Client: The target is a xylose isomerase domain-containing TIM barrel protein from Eubacteriales.

Target sequence: MNIGLRAHDYGKKPLEELFKRISDDGFHEIQLAIPKAIEGVNSLEDVDESLLKDIKLAMEKYDIAIPVFGCYVELGHLDSIERQKHVERFLLGMDFAKYLGARCIGSETTHFSMDSTDEERRIAFEGLVDSVEQIVKKGEEIGLDVAIEPVALHTLNTPELTKELLERIPSERLKIIFDPVNLLTSKNIEEQEKLWNRAFDCFGDKIAALHMKGTRLNETGELEKTNLQDNAANFKRIIDWVKKNKPETTVLREEIKPIEAKIDRAFMAELIK

Starting binder: MTDREREILAALRRARRGYLTSDQLKKVAKAFHEATGKADPQLIENVSQSSHSERNSFIDEMIAGLQ

Consultant: Every structure and effect on binding discussed here comes from computation rather than experiment.

Client: The first step puts arginine in place of the binder's Gln49 and glutamate in place of its His52. Gln49 has a backbone hydrogen bond with the target's Lys36 and rests on Arg89; His52 has one with the target's Glu108 and rests on Val151 and Leu153. This would impair recognition. True?

Consultant: True, predicted recognition is severely impaired, with no reliable binding arrangement. Each substitution may bring like charges together: arginine near the target's Arg89, glutamate near its Glu108.

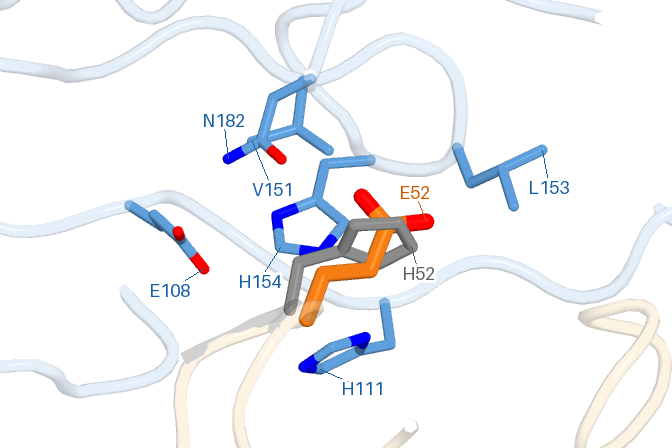
Glutamate in place of His52 near the target's Glu108, Val151 and Leu153, with the old side chain gray, the new one orange and target residues blue. Dashes in these pictures mark polar contacts in a single prediction; the discussion ignores those that don't recur across predictions.

Client: Would you expect valine in place of Ser22, which hydrogen-bonds to the target's Glu74, and aspartate in place of Gln49 to destabilise the complex?

Consultant: Yes, it is likely much less stable, and its geometry becomes uncertain. Valine lacks serine's hydroxyl, and aspartate may be too short to lie against the target's Arg89. Either could be responsible.

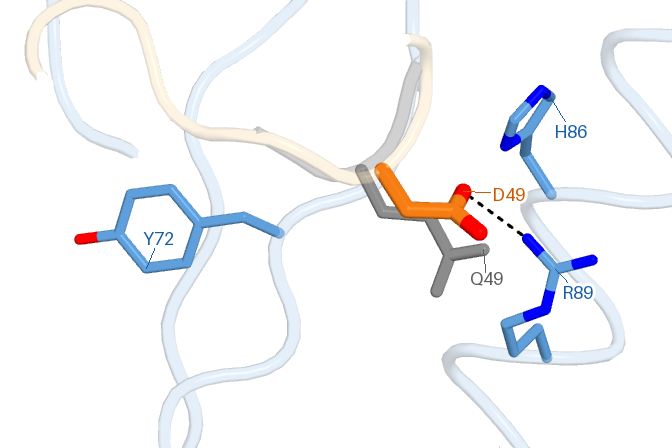
Aspartate in place of Gln49, with the target's Tyr72, His86 and Arg89.

Client: In which direction do asparagine in place of Ser22 and arginine in place of His52 push binding?

Consultant: Sharply downward in the prediction, with no dependable placement. Asparagine can hydrogen-bond but has a different reach from serine, and arginine may be too long for the space beside the target's Val151.

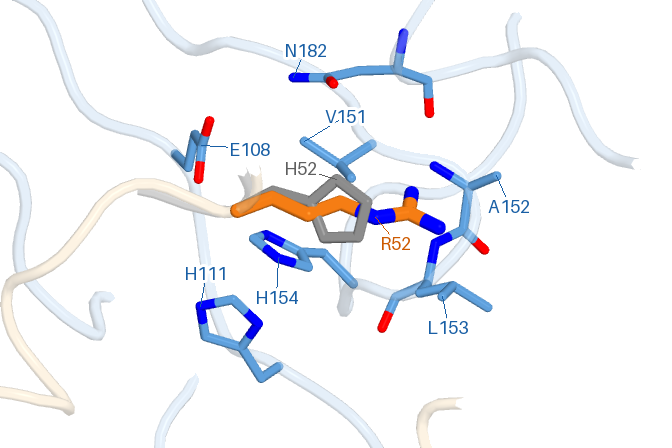
Arginine in place of His52, with the target's Glu108, Val151 and Leu153.

Client: Next come serine in place of Gln42, which grazes the target's Asn42, and serine in place of Glu54. That glutamate, in the binder's fourth helix, forms salt bridges with the target's Arg6 and Lys36 and hydrogen-bonds to its His8. Recognition would suffer. True?

Consultant: True, it is predicted to suffer badly, and no convincing complex emerges. Losing the negative charge between two positive target residues is the likelier cause.

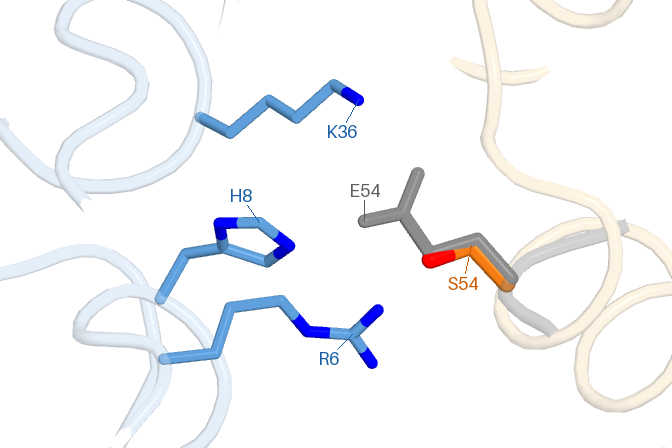
Serine in place of Glu54, with the target's Arg6, His8 and Lys36.

Client: Would tryptophan in place of Glu54, plus histidine in place of Arg55, which lies against the target's His111, destabilise the complex?

Consultant: Yes, heavily, according to a prediction that cannot settle on an arrangement. Tryptophan offers bulk without salt bridges, and histidine may not reproduce arginine's packing.

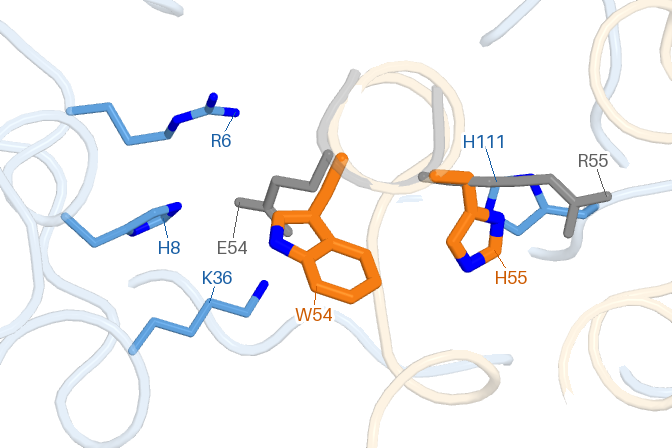
Tryptophan in place of Glu54 and histidine in place of Arg55, with the target's Arg6, His8, Lys36 and His111.

Client: Now proline in place of Gly18, a loop residue bonded backbone to backbone with the target's Met114, and tyrosine in place of Ser22. Which way does binding go?

Consultant: Predicted binding falls steeply, leaving the binder's position unresolved. Proline restricts the backbone and has no amide hydrogen to donate, while tyrosine may crowd the target's Glu74.

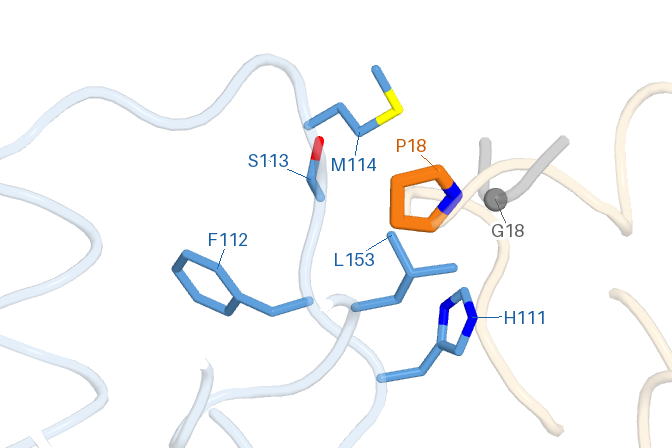
Proline in place of Gly18, with the target's Phe112, Ser113 and Met114.

Client: Take phenylalanine in place of Arg17, which brushes the target's Met114, and lysine in place of Ser50, which has a backbone hydrogen bond with the target's His111. These would impair recognition. True?

Consultant: True, the expected loss is large, with no trustworthy fit. Lysine might be repelled by the target's Lys36, but the old contacts offer no clear explanation.

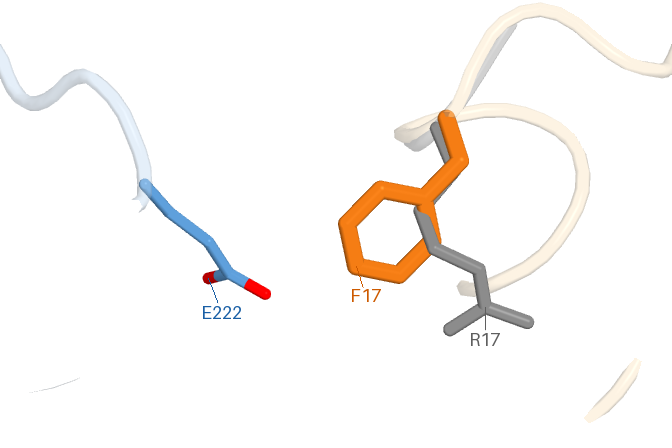
Phenylalanine in place of Arg17, with the target's Glu222.

Client: Would you expect arginine in place of both Gln42 and Glu54 to destabilise the complex?

Consultant: Yes, probably greatly; no credible complex is modelled. Reversing the charge at position 54 presumably turns attraction to the target's Arg6 and Lys36 into repulsion.

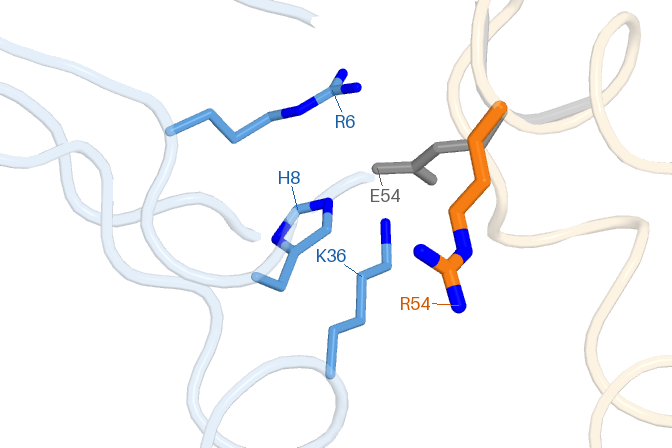
Arginine in place of Glu54, with the target's Arg6, His8 and Lys36.

Client: The binder's Tyr19 rests on the target's Met114 and Asp115 and has a backbone hydrogen bond with its Ser113. Where do arginine in place of Tyr19 and alanine in place of Glu54 push binding?

Consultant: Far downward, as computed, without a well-defined arrangement. Alanine cannot form salt bridges, which may be explanation enough, so the cost of losing the aromatic ring stays unclear.

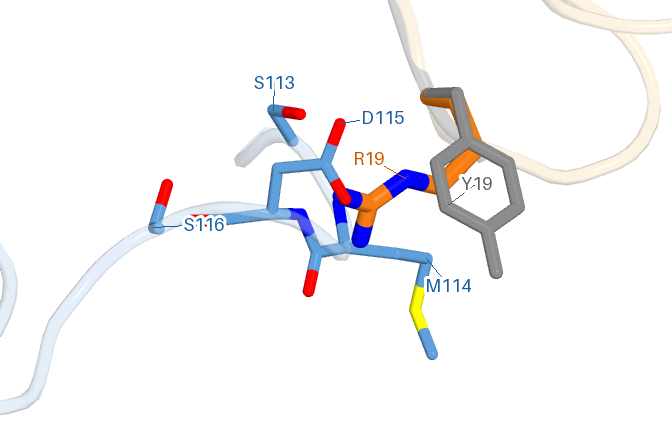
Arginine in place of Tyr19, with the target's Ser113, Met114 and Asp115.

Client: Glutamate in place of Ser22, together with arginine in place of Gln42, would impair recognition. True?

Consultant: True, predicted recognition drops drastically and the placement is unreliable. Glutamate would face the target's Glu74, plausibly swapping a hydrogen bond for repulsion, though the arginine may contribute. The starting design remains the running best.

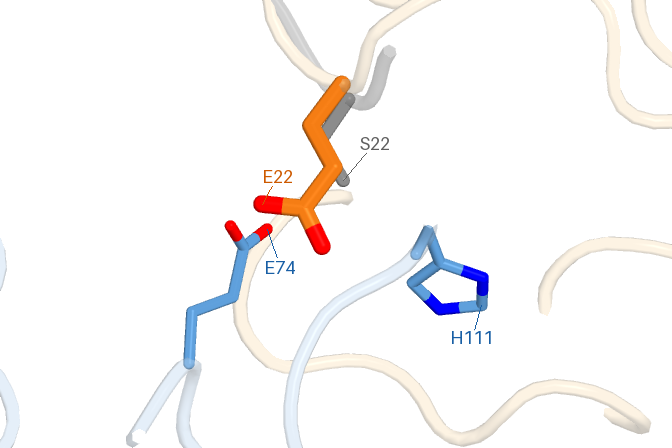
Glutamate in place of Ser22, with the target's Glu74 and His111.

Client: Would leucine in place of Ser48, which sits against the target's Glu74, and tyrosine in place of Ser50 destabilise the complex?

Consultant: No, stability likely stays about the same. Leucine rests on the target's Glu74 and His86, and the binder's Asp23 gains a hydrogen bond to the target's His77. Tyrosine loses the bond to the target's His111 and only skims Lys36 and Glu108. Both positions seem to have room for bulk, but neither substitution is kept.

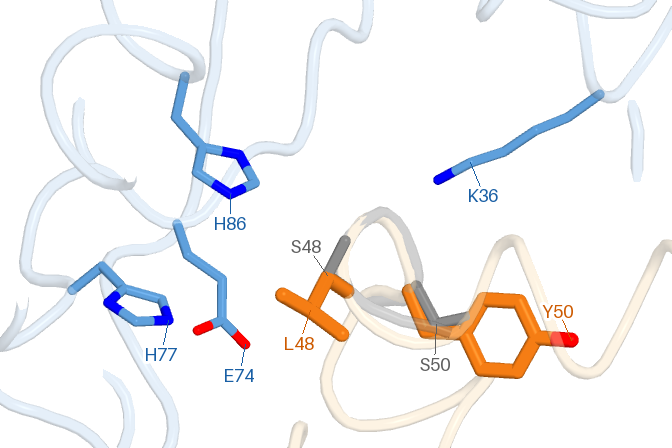
Leucine in place of Ser48 and tyrosine in place of Ser50, with the target's Lys36, Glu74, His77 and His86.

Client: In which direction do asparagine in place of His52 and aspartate in place of Glu54 push binding?

Consultant: Upward in the prediction, making this the running best. Asn52 keeps the bond to the target's Glu108 and the packing on Val151, leaves Leu153, and packs against and hydrogen-bonds to Asn182. Asp54 retains both salt bridges and the bond to the target's His8, despite a like charge nearby in the target's Asp9.

Elsewhere, the binder's Asn46, Ser50 and Ser53 gain hydrogen bonds to the target's Asn42, Lys36 and Glu255, respectively. The binder's Arg14 loses its salt bridge with the target's Asp115, and Gln49 loses its backbone bond. Compact polar side chains may fit this site better, though the credit cannot be divided.

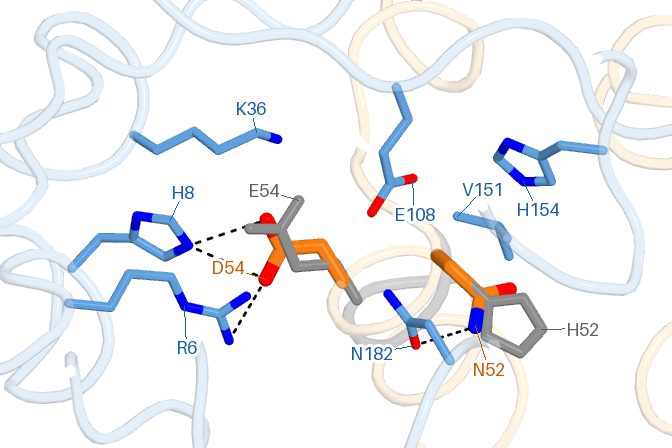
Asparagine in place of His52 and aspartate in place of Glu54, with the target's Arg6, His8, Lys36, Glu108 and Asn182.

Client: On that design, aspartate goes in place of Ala10, which has no lasting target contact, and methionine in place of Ser50, now bonded to the target's Lys36. Recognition would be impaired. True?

Consultant: Not true; it is predicted to improve, and both substitutions join the running best. Asp10 makes no lasting contact, and Met50 only brushes the target's Lys36 and Glu108. Gln49 regains its backbone bond with that lysine, while Asp54 stops packing on it and Asn46 loses its new bond. These exchanges do not clearly explain the gain.

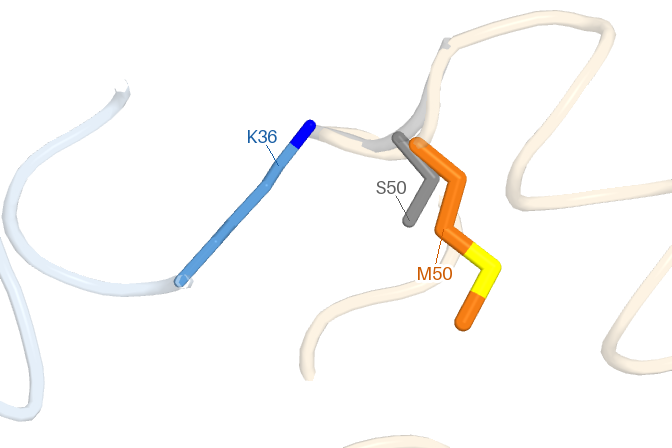
Methionine in place of Ser50, with the target's Lys36.

Client: Neither Gln24 nor Asn56 of the binder touches the target consistently. Would glutamate in place of Gln24 and glutamine in place of Asn56 destabilise the complex?

Consultant: No, predicted stability hardly changes. Glu24 stays clear and Gln56 just reaches the target's Leu153, so both seem peripheral. They are not carried forward.

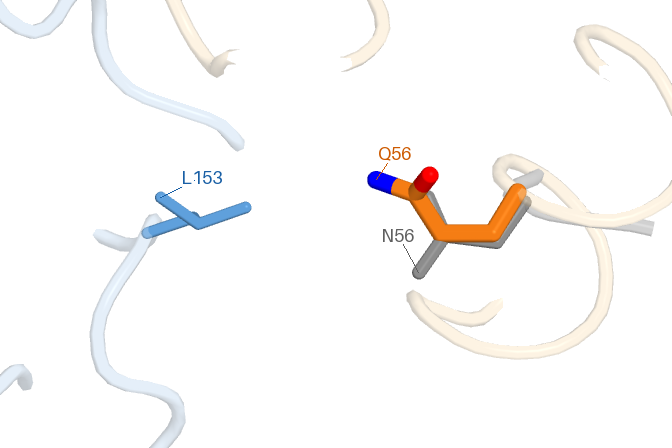
Glutamine in place of Asn56, with the target's Leu153.

Client: The binder's Leu20 grazes the target's His111, where Arg55 packs. Which way do arginine in place of Leu20 and lysine in place of Arg55 push binding?

Consultant: Strongly downward, as modelled. The binder shifts, and neither new residue holds a contact. Tyr19 leaves the target's Asp115, while Gln49 and Ser51 lose their bonds to the target's Lys36 and Arg6. Lysine keeps the charge but lacks arginine's flat end group, so shape may matter, although losing the leucine could equally be responsible.

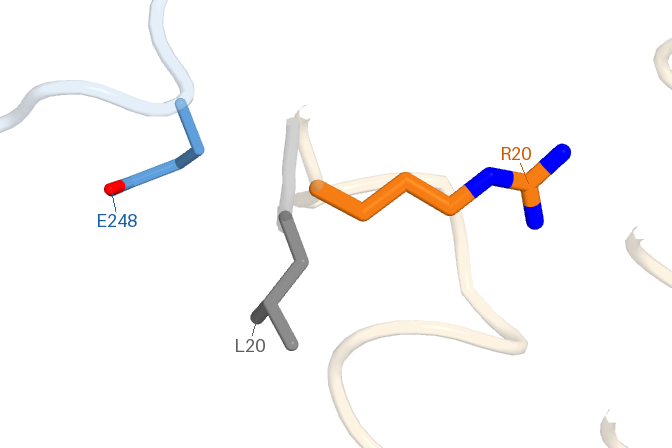
Arginine in place of Leu20, with the target's Glu248.

Client: Leucine in place of Gln42, at the target's Asn42, plus glutamine in place of the non-contacting Asn56 would impair recognition. True?

Consultant: Not true; expected recognition stays steady. Leucine packs on the target's Asn42, and glutamine skims its Leu153 and Lys225. These contacts seem too minor to matter, and the running best stands.

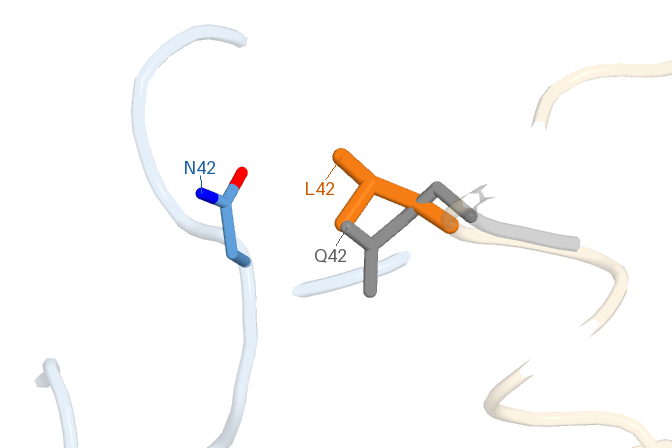
Leucine in place of Gln42, with the target's Asn42.

Client: Would leucine in place of Gln42 destabilise the complex when paired with alanine in place of Gly65, which has no regular target contact?

Consultant: No, stability likely holds level. Leucine again meets the target's Asn42, and alanine stays away. Alanine generally suits helices, but no benefit shows here, and neither is kept.

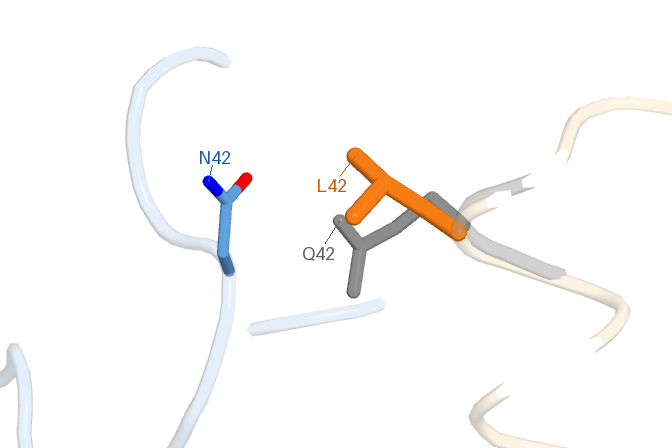
Leucine in place of Gln42, beside the target's Asn42.

Client: Consider valine in place of Ser53, which hydrogen-bonds to the target's Arg6 and Glu255, and glutamine in place of the salt-bridging Asp54. Where does binding go?

Consultant: Predicted binding plunges, and no reliable arrangement remains. Removing the hydroxyl and the negative charge together probably dismantles the network around the target's Arg6.

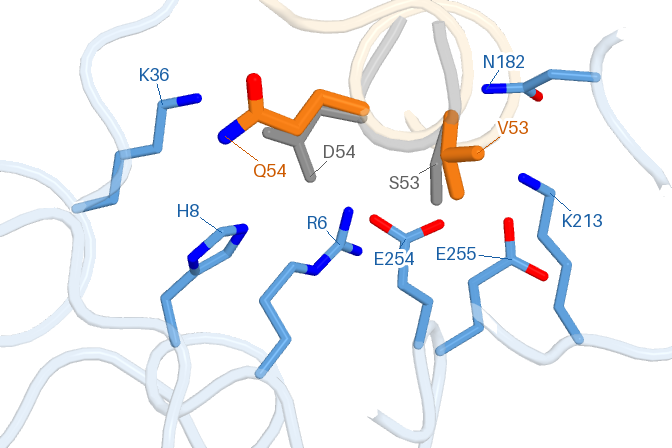
Valine in place of Ser53 and glutamine in place of Asp54, with the target's Arg6, His8, Lys36 and Glu255.

Client: Which design is best overall?

Consultant: The one carrying Asp10, Met50, Asn52 and Asp54. It is predicted to bind far better than the start, with a confidently modelled interface.

Final binder: MTDREREILDALRRARRGYLTSDQLKKVAKAFHEATGKADPQLIENVSQMSNSDRNSFIDEMIAGLQ

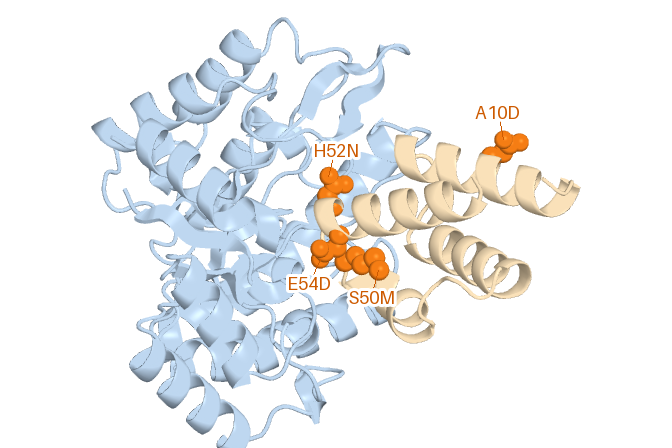
The whole final complex, with the target pale blue, the binder pale orange and side chains that differ from the start as orange spheres.

Client: What does this target want from a binder?

Consultant: The predictions favor a compact polar stretch at binder positions 51 to 54. Ser51 and Ser53 bond to the target's Arg6, Asn52 reaches its Asn182, and an acid at 54 engages its Arg6, His8 and Lys36. Every variant lacking that acid fares much worse, as do those with glutamate or arginine at 52.

They also favor keeping Gly18 and Tyr19 against the target's Met114, Ser22 at its Glu74, Gln49 at its Arg89 and Arg55 on its His111. Arg17, which ends up salt-bridged to the target's Glu222, and Leu20 look worth retaining too. Substitutions came in pairs, so each individual preference is an inference.

Binder positions 24, 48, 56 and 65 appear tolerant, 42 accepts leucine, and 50 accepts large uncharged side chains. The main things to avoid are lost charge at 54, missing hydroxyls at 22 and 53, and new charges facing like charges on the target.